# A nanobody against a helical face of an iron-molybdenum cofactor biosynthesis protein

The site posed a problem of mixed chemistry: two helical stretches displayed methionine, alanine and leucine among charged and polar side chains. A binder had to cover the greasy surface without stranding those polar groups away from water. The target was a bacterial dinitrogenase iron-molybdenum cofactor biosynthesis domain-containing protein, possibly a single domain of it, and the binder was a 123-residue nanobody.

Target sequence: MIAVVPVTAEGRTGHSWGKAPRVAVATVSDGAITDWQEHEVRWDVSHDEGTEGSHHARVARFLLDHQVGAVVVDHMGAGMVRMLASMDIRVLQATQDDAHEAVLAAVRAVPA

Starting nanobody: DVQLVESGGGLVQAGGSLRLSCAASGFTGDEYYMYWGRQAPGKGREWVSGINWDSSEIYYASSVKGRFTISRDNAKNTLYLQMNNLKPEDTALYYCATLVGDPSDPDHWHMYWGQGTQVTVSS

A model of the two together, with the target as the first chain:
């Protein structure tokens, strides 16, 4: 499973999905992270400037390009939740401050 | 509402070519994004190519880059995928999808999916 989590430079779970400056794309296999790639997506900037190419479309494109199956967040706006559901992308709860632990805990809670 | 109908799939020998079409209808506005995805038996979904509304941004997965060409004809509301030099690993159900914004609610974007067309590449 490929999951995305907002992340700080210190490796902590970020607080916002829609304005995240940085996210990690994690590959989780057999209860372990097998790949971890961080991206400076700057959705905080594109959210405020988005008159050409919607912010929602920019986020959706990133998730499709990375074959993402789940996002791990502490909260998400209703519009983004609906969009992700229409894309068959799961929205999972971030319950840990450490980003690696948040991803592992969230993915382990998903039924097989 | 939004409808997507794929066509052009079939059986082809390795090294051959196919052209897929996706006829789209039922949405308003000019800003929408179109994609080709595929799913092989027993595998997860793979998004293979995407194109924005005026064709100024075009994207390919590394597995198909140089072999597949996405295009669109907005006058016909049709998306195309030209697939050249096909390989057995390209065997999959190919589907189009479109990401459409609601002009009355700019925060509301929704992905619509076609039913898919089967492509089978024999070795």
């Amino acid at each position: 499973m490929i999951a995305v989590v907002p992340v700080t430079a210190e490796g902590r779970t970020g607080h916002s999905w829609g304005k995240a400056p940085r996210v990690a794309v994690a590959t989780v296999s057999d209860g372990a992270i097998t790949d971890w790639q961080e991206h400076e997506v700057r959705w905080d900037v594109s959210h405020d400037e988005g008159t050409e190419g919607s912010h929602h479309a920019r986020v959706a494109r990133f998730l499709l390009d990375h074959q993402v199956g789940a996002v791990v967040v502490d909260h998400m706006g209703a519009g983004m939740v609906r969009m992700l559901a229409s894309m068959d992308i799961r929205v999972l709860q971030a319950t840990q401050d450490d980003a690696h632990e948040a991803v592992l805990a969230a993915v382990r809670a998903v039924p097989a | 509402d939004v409808q997507l109908v794929e066509s052009g799939g079939g059986l082809v020998q390795a090294g051959g070519s196919l052209r897929l079409s996706c006829a789209a209808s039922g949405f308003t506005g000019d800003e929408y994004y179109m994609y080709w995805g595929r799913q092989a038996p027993g595998k997860g979904r793979e998004w293979v190519s995407g194109i924005n509304w005026d064709s100024s941004e075009i994207y390919y997965a590394s597995s198909v880059k140089g072999r597949f060409t996405i295009s669109r004809d907005n006058a016909k509301n049709t998306l195309y995928l030209q697939m050249n030099n096909l390989k057995p690993e390209d065997t999959a159900l190919y589907y189009c999808a479109t990401l459409v914004g609601d002009p009355s609610d700019p925060d509301h974007w929704h992905m619509y999916w076609g039913q898919g067309t089967q492509v089978t590449v024999s070795s």

All structures here were modeled, so every effect on binding is a prediction rather than a measurement. Each mutant was made from, and compared with, the baseline, meaning the best design up to that point. Numbering runs sequentially along each chain and follows no antibody scheme. All swaps were in the nanobody, whose binding loops are CDR1, CDR2 and CDR3.

## The loops facing the helices

His108 to Asp changed a CDR3 residue that only grazed target Arg82. Predicted affinity fell, and the swap was dropped. The mutant could not be placed reliably on the target, so a salt bridge with that arginine had no support. The position may prefer a ring to a small acid.

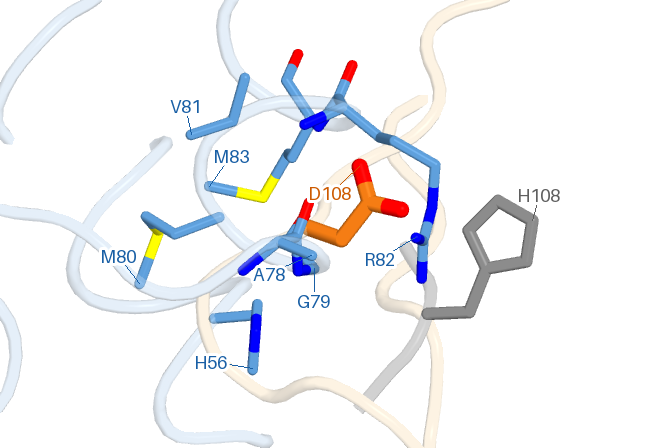
His108 to Asp, overlaid on the baseline pose near target His56, Met80 and Arg82, with the old side chain gray, the new one orange and target residues blue. Only one of the repeated predictions is pictured each time, with dashes for its possible hydrogen bonds; only those that persist from model to model count as bonds in the text.

Gly29 to Phe added a ring in CDR1, where the glycine had no lasting contact with the target. This mutant came out behind in the prediction. It had no dependable binding mode, and contacts did not explain why, although the loop may need glycine's backbone freedom.

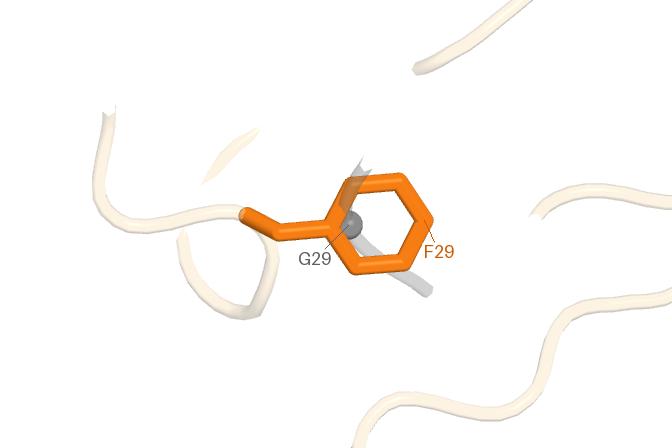
Gly29 to Phe, with no target residue near enough to be drawn.

Leu99 to Ile altered a CDR3 side chain that rested against target Ala57 and Met83. The swap was predicted to impair binding. No convincing complex emerged, perhaps because isoleucine, though just as greasy, branches closer to the backbone and fills space differently.

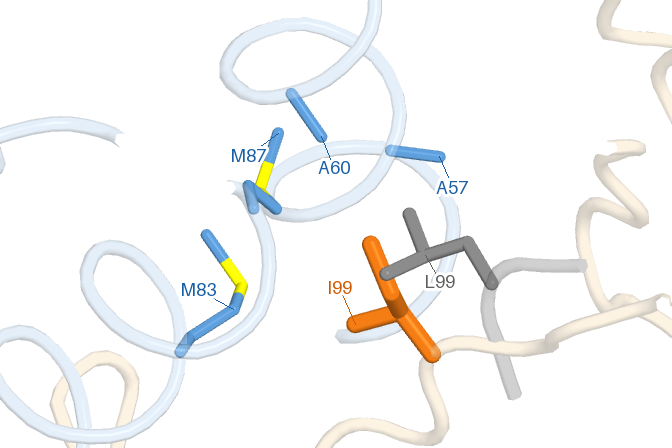
Leu99 to Ile beside target Ala57, Ala60, Met83 and Met87.

Asp107 to Phe replaced a CDR3 acid that lay against target His56. The result was a predicted loss. The nanobody's placement became uncertain, and a bulky nonpolar ring may have been hard to accommodate in this part of the loop.

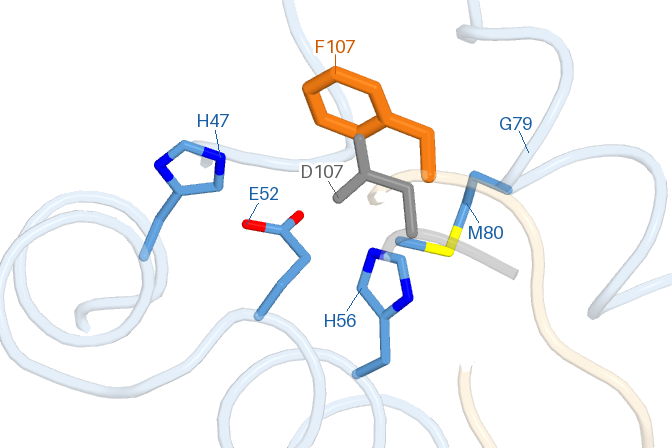
Asp107 to Phe near target Glu52, His56 and Met80.

Tyr59 to Val shortened a CDR2 residue that leaned on target Arg61. Predicted affinity dropped, and the model found no settled arrangement. Valine probably lacked the reach and broad face of an aromatic side chain.

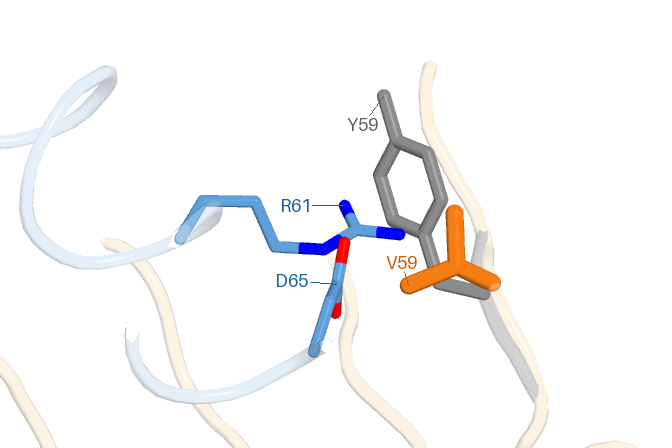
Tyr59 to Val, overlaid on the baseline pose by target Arg61 and Asp65.

Asp107 to His was paired with Met111 to Ser. The aspartate had touched target His56, while the methionine covered target Met87 and hydrogen-bonded through its backbone to target Ser86. The pair came out behind in the prediction, leaving the starting design as the baseline. No reliable pose was found. Losing the contact between methionines was a plausible cause, but the two swaps could not be separated.

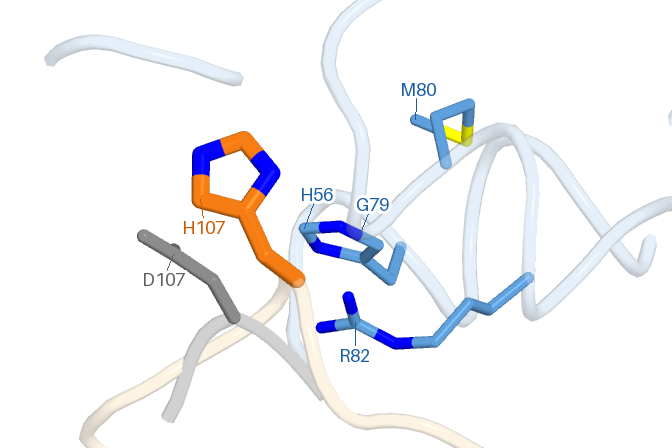
Asp107 to His, overlaid on the baseline pose near target His56, Gly79, Met80 and Arg82.

Tyr59 to Trp enlarged the ring that sat against target Arg61. Predicted affinity rose sharply, and this mutant became the baseline. The nanobody shifted, Trp59 settled against target Asp65, and binder Tyr35 gained a hydrogen bond to the same aspartate. The larger indole seemed to favor a seating in which two binder residues could engage that acid, so part of its benefit was probably indirect.

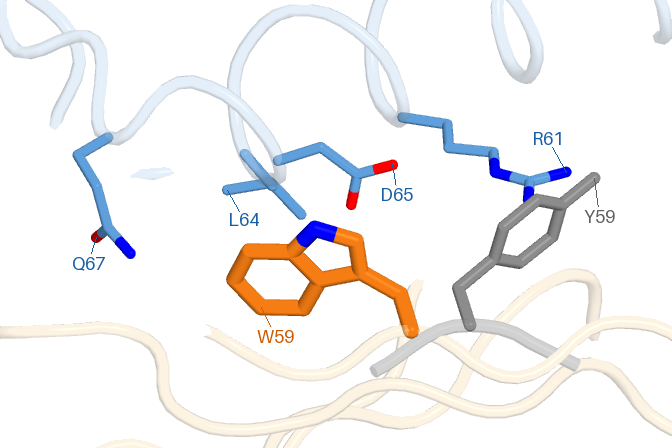
Tyr59 to Trp among target Arg61, Leu64, Asp65 and Gln67.

## CDR3 and the methionine-rich surface

Pro106 to Asn and Trp109 to Leu were made together. The proline had touched target Glu52. The tryptophan had covered target Gly53, His56, Ala57 and Met83, with a hydrogen bond to the glycine's backbone. The pair gave a predicted gain, and both swaps were carried forward.

The pose moved again. Asn106 had no steady partner, while Leu109 kept contact with target His56, Ala57 and Met83. Binder Tyr32 now met target Gly53, binder Tyr33 met target Ala57, and binder Asp105 formed a salt bridge with target Arg82. A smaller side chain at 109 or a freer backbone at 106 may have let these neighbors approach.

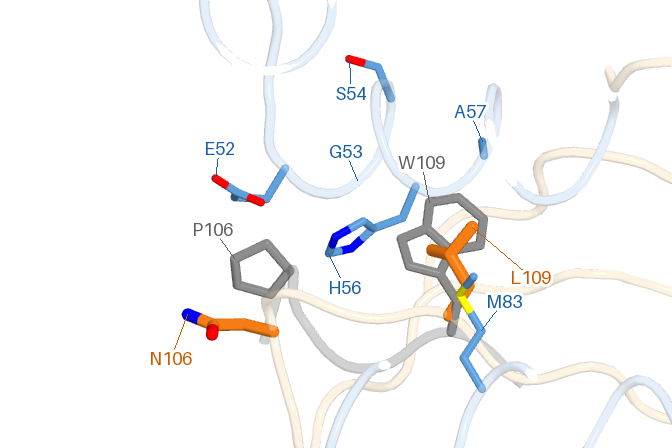
Trp109 to Leu and Pro106 to Asn near target Glu52, Gly53, His56, Ala57 and Met83.

His108 to Tyr changed a residue that by now lay against target His56 and Gly79 and hydrogen-bonded to the backbone of target Met80. It was predicted to improve binding and joined the baseline. Tyr108 lacked that hydrogen bond but spread across target His56, Gly79, Met80 and Met83. Aromatic rings pair well with methionine's polarizable sulfur, and the broader packing probably outweighed the lost bond.

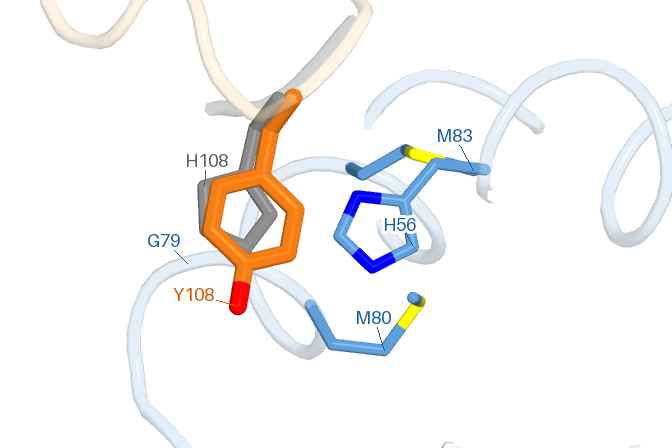
His108 to Tyr with target His56, Gly79, Met80 and Met83.

Met111 to Asp put a charge where methionine had contacted target Leu64, Ser86 and Met87, with its backbone bonded to the serine. A large predicted loss followed, and the swap was discarded. The complex no longer had a trustworthy pose. Burying a carboxylate between leucine and methionine would likely strip away its water with little compensation.

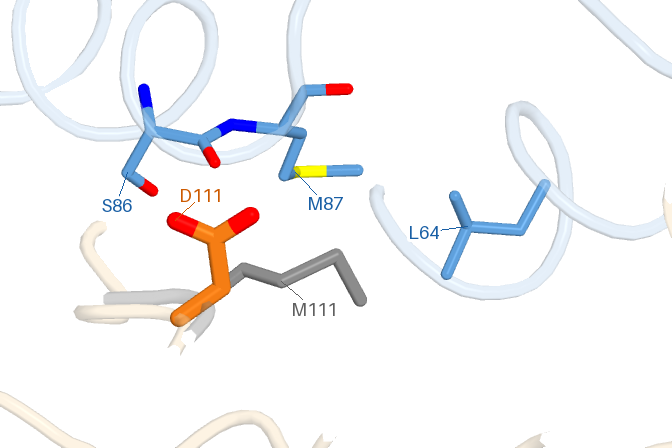
Met111 to Asp, overlaid on the baseline pose at target Leu64, Ser86 and Met87.

Ser104 to Gly removed a side chain with no consistent target contact. Predicted affinity was essentially unchanged, and serine stayed. Glycine found no partner either, suggesting that this position contributed little to the interface.

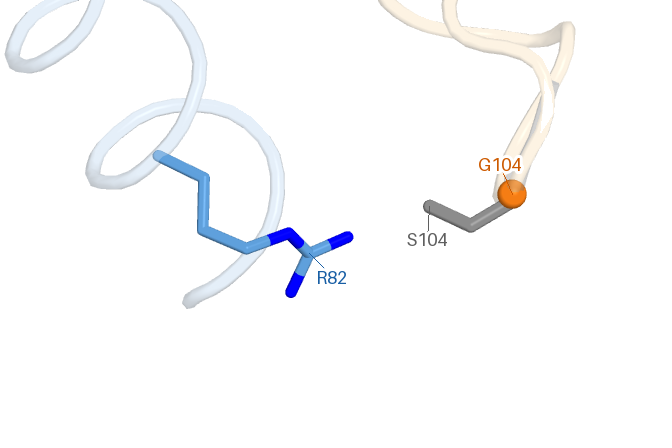
Ser104 to Gly in the vicinity of target Arg82.

## Around the target's Asp65 and Glu52

Tyr35 to Phe removed the hydroxyl from a CDR1 residue that rested on target Leu64 and hydrogen-bonded to target Asp65. The mutant came out far behind in the prediction and was set aside. Phe35 still touched the leucine but could not bond to the aspartate. Because the ring contact survived, this was good evidence that the hydrogen bond mattered in the model.

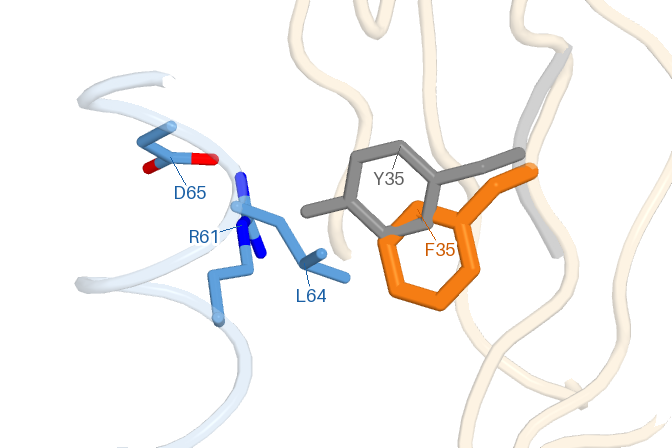
Tyr35 to Phe beside target Arg61, Leu64 and Asp65.

Asp107 to Glu lengthened an acid that touched target Glu52 and bonded through its own backbone to target His56. The prediction was about level, so aspartate remained. Glu107 preserved both interactions, as might be expected when a hydrogen bond comes from the main chain and the charge is conserved.

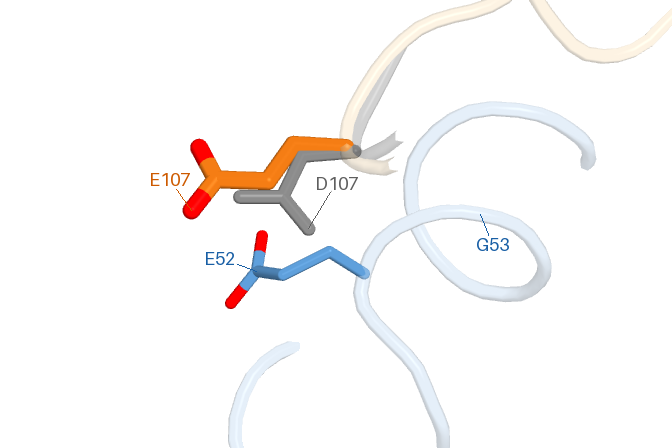
Asp107 to Glu next to target Glu52 and Gly53.

Trp59 to Tyr restored the original residue where the indole had lain against target Asp65. Predicted affinity fell steeply, and tryptophan was retained. With tyrosine, the nanobody had no well-defined placement. The CDR3 swaps adopted in the meantime had apparently not made the larger ring dispensable.

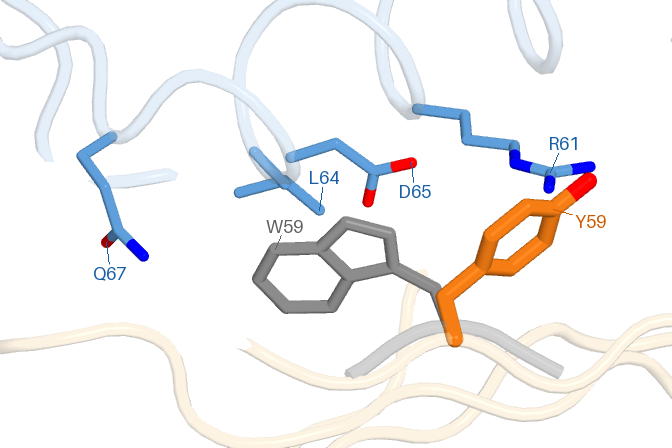
Trp59 to Tyr, overlaid on the baseline pose near target Arg61, Leu64, Asp65 and Gln67.

## The nonpolar center and its flanking arginines

Leu99 to Phe was combined with Asn106 to Gly. The leucine had come to rest on target Met87, and the asparagine only brushed target Gly53. Together they were predicted to impair binding severely, and neither was kept.

Phe99 reached target Ala60, Leu64 and Met87, while Gly106 had no stable contact. Elsewhere, binder Tyr32 lost target Gly53 and Ala57, and binder Tyr35 lost its bond to target Asp65. The larger ring may have propped the surfaces apart, although a loop loosened by glycine could also have contributed.

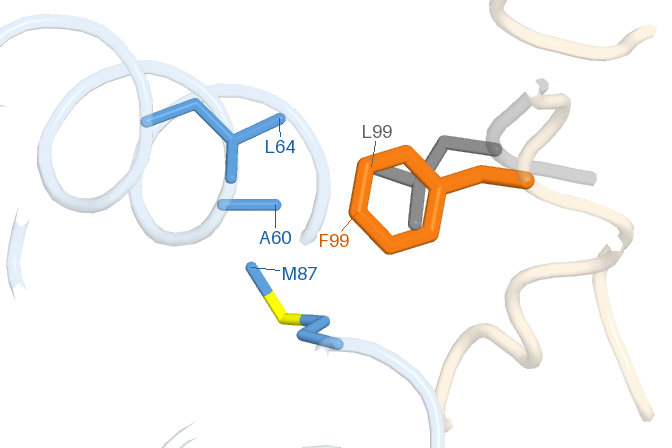
Leu99 to Phe facing target Ala60, Leu64 and Met87.

Asp102 to Gln neutralized a CDR3 residue in glancing contact with target Arg82. There was no clear predicted gain or loss, and the baseline stood. Gln102 made no persistent contact, which suggested that the original encounter had been worth little.

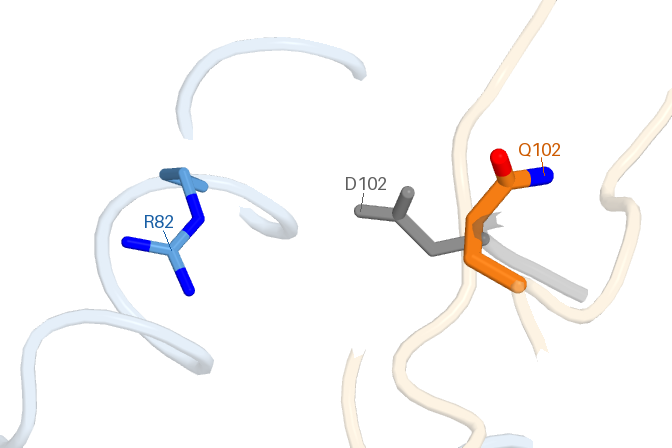
Asp102 to Gln near target Arg82.

Tyr33 to Glu exchanged a CDR1 ring lying on target Ala57 and Arg61 for an acid. The predicted loss was large, so tyrosine stayed. Glu33 did form a salt bridge with the arginine, but the ring's packing vanished, as did the bond from binder Tyr35 to target Asp65. The new charge pair probably could not replace a ring that also helped position its neighbors.

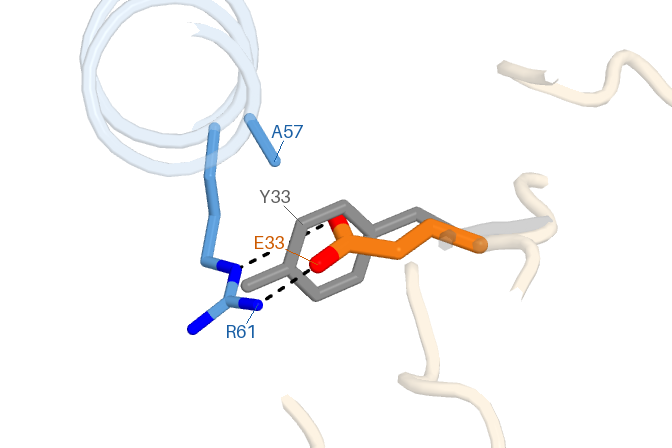
Tyr33 to Glu with target Ala57 and Arg61.

Asp107 to Thr came with Leu109 to Trp. The aspartate had touched target Glu52 and made a backbone hydrogen bond to target His56, and the leucine had contacted target Ala57 and Met83. This mutant fell behind in the prediction and was not adopted.

Thr107 kept the aspartate's interactions. Trp109 covered target His56, Ala57 and Met83 and regained its bond to the backbone of target Gly53, but binder Tyr32 lost its hold on target Gly53 and Ala57. The tryptophan may have competed with that tyrosine for space, consistent with the earlier double swap, though position 109 was never changed alone.

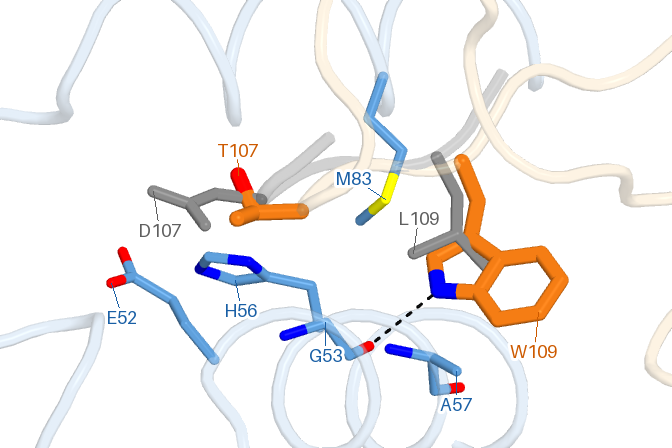
Leu109 to Trp and Asp107 to Thr near target Glu52, Gly53, His56, Ala57 and Met83.

Glu57 to Trp replaced a CDR2 acid that lay along target Arg61 and formed a salt bridge with it. Predicted affinity held about steady, and glutamate was retained. Binder Trp57 contacted target Arg61 and Asp65, so added packing may have roughly repaid the lost charge pair.

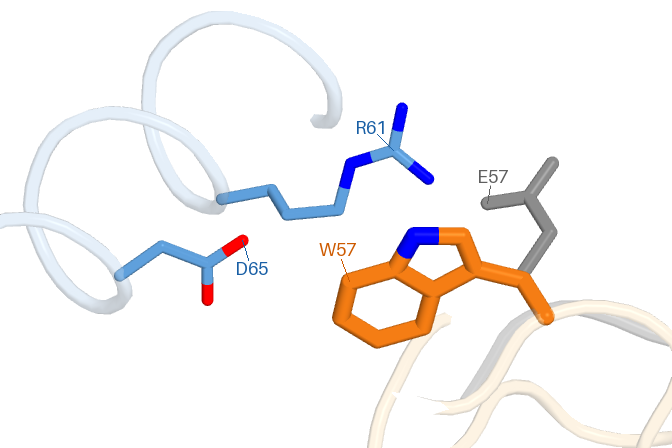
Binder Glu57 to Trp beside target Arg61 and Asp65.

## The interface as a whole

The best design carried Tyr59 to Trp, Pro106 to Asn, His108 to Tyr and Trp109 to Leu. It came out far ahead of the start in the prediction, with a confidently modeled interface.

Final nanobody: DVQLVESGGGLVQAGGSLRLSCAASGFTGDEYYMYWGRQAPGKGREWVSGINWDSSEIWYASSVKGRFTISRDNAKNTLYLQMNNLKPEDTALYYCATLVGDPSDNDYLHMYWGQGTQVTVSS

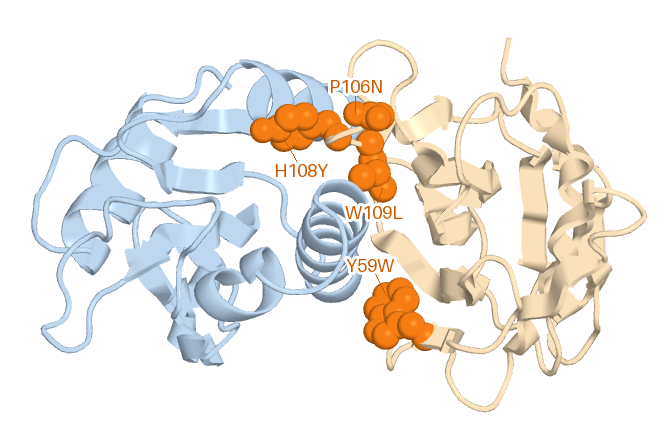
The whole final complex, with the target pale blue, the binder pale orange and side chains that differ from the start as orange spheres.

At target Asp65, the predictions favored a pair of binder residues: a large indole at 59 and a tyrosine at 35 to donate a hydrogen bond. Every mutant modeled as losing that bond suffered a large predicted loss, even when it gained other contacts. Binder Tyr32 and Tyr33 laid further rings along the same helix.

Over the target's methionines, the predictions favored tyrosine at binder position 108, methionine at 111, leucine at 99 and, less certainly, leucine at 109. Binder Asp105 paired with target Arg82. In the framework, binder Arg45 paired with target Asp88, while binder Trp47 and Trp113 added packing and hydrogen bonds, though none of these residues or Asp105 was tested by a swap. Binder positions 57, 102 and 104 tolerated the swaps tried, and 107 accepted either acid.

The predictions argued against an acid at binder position 33, 108 or 111, a smaller residue at 59, isoleucine at 99, and phenylalanine at 29, 35 or 107. They also cautioned against extra bulk at 99 or 109, favoring side chains that covered the nonpolar center while leaving the CDR1 tyrosines within reach of the target.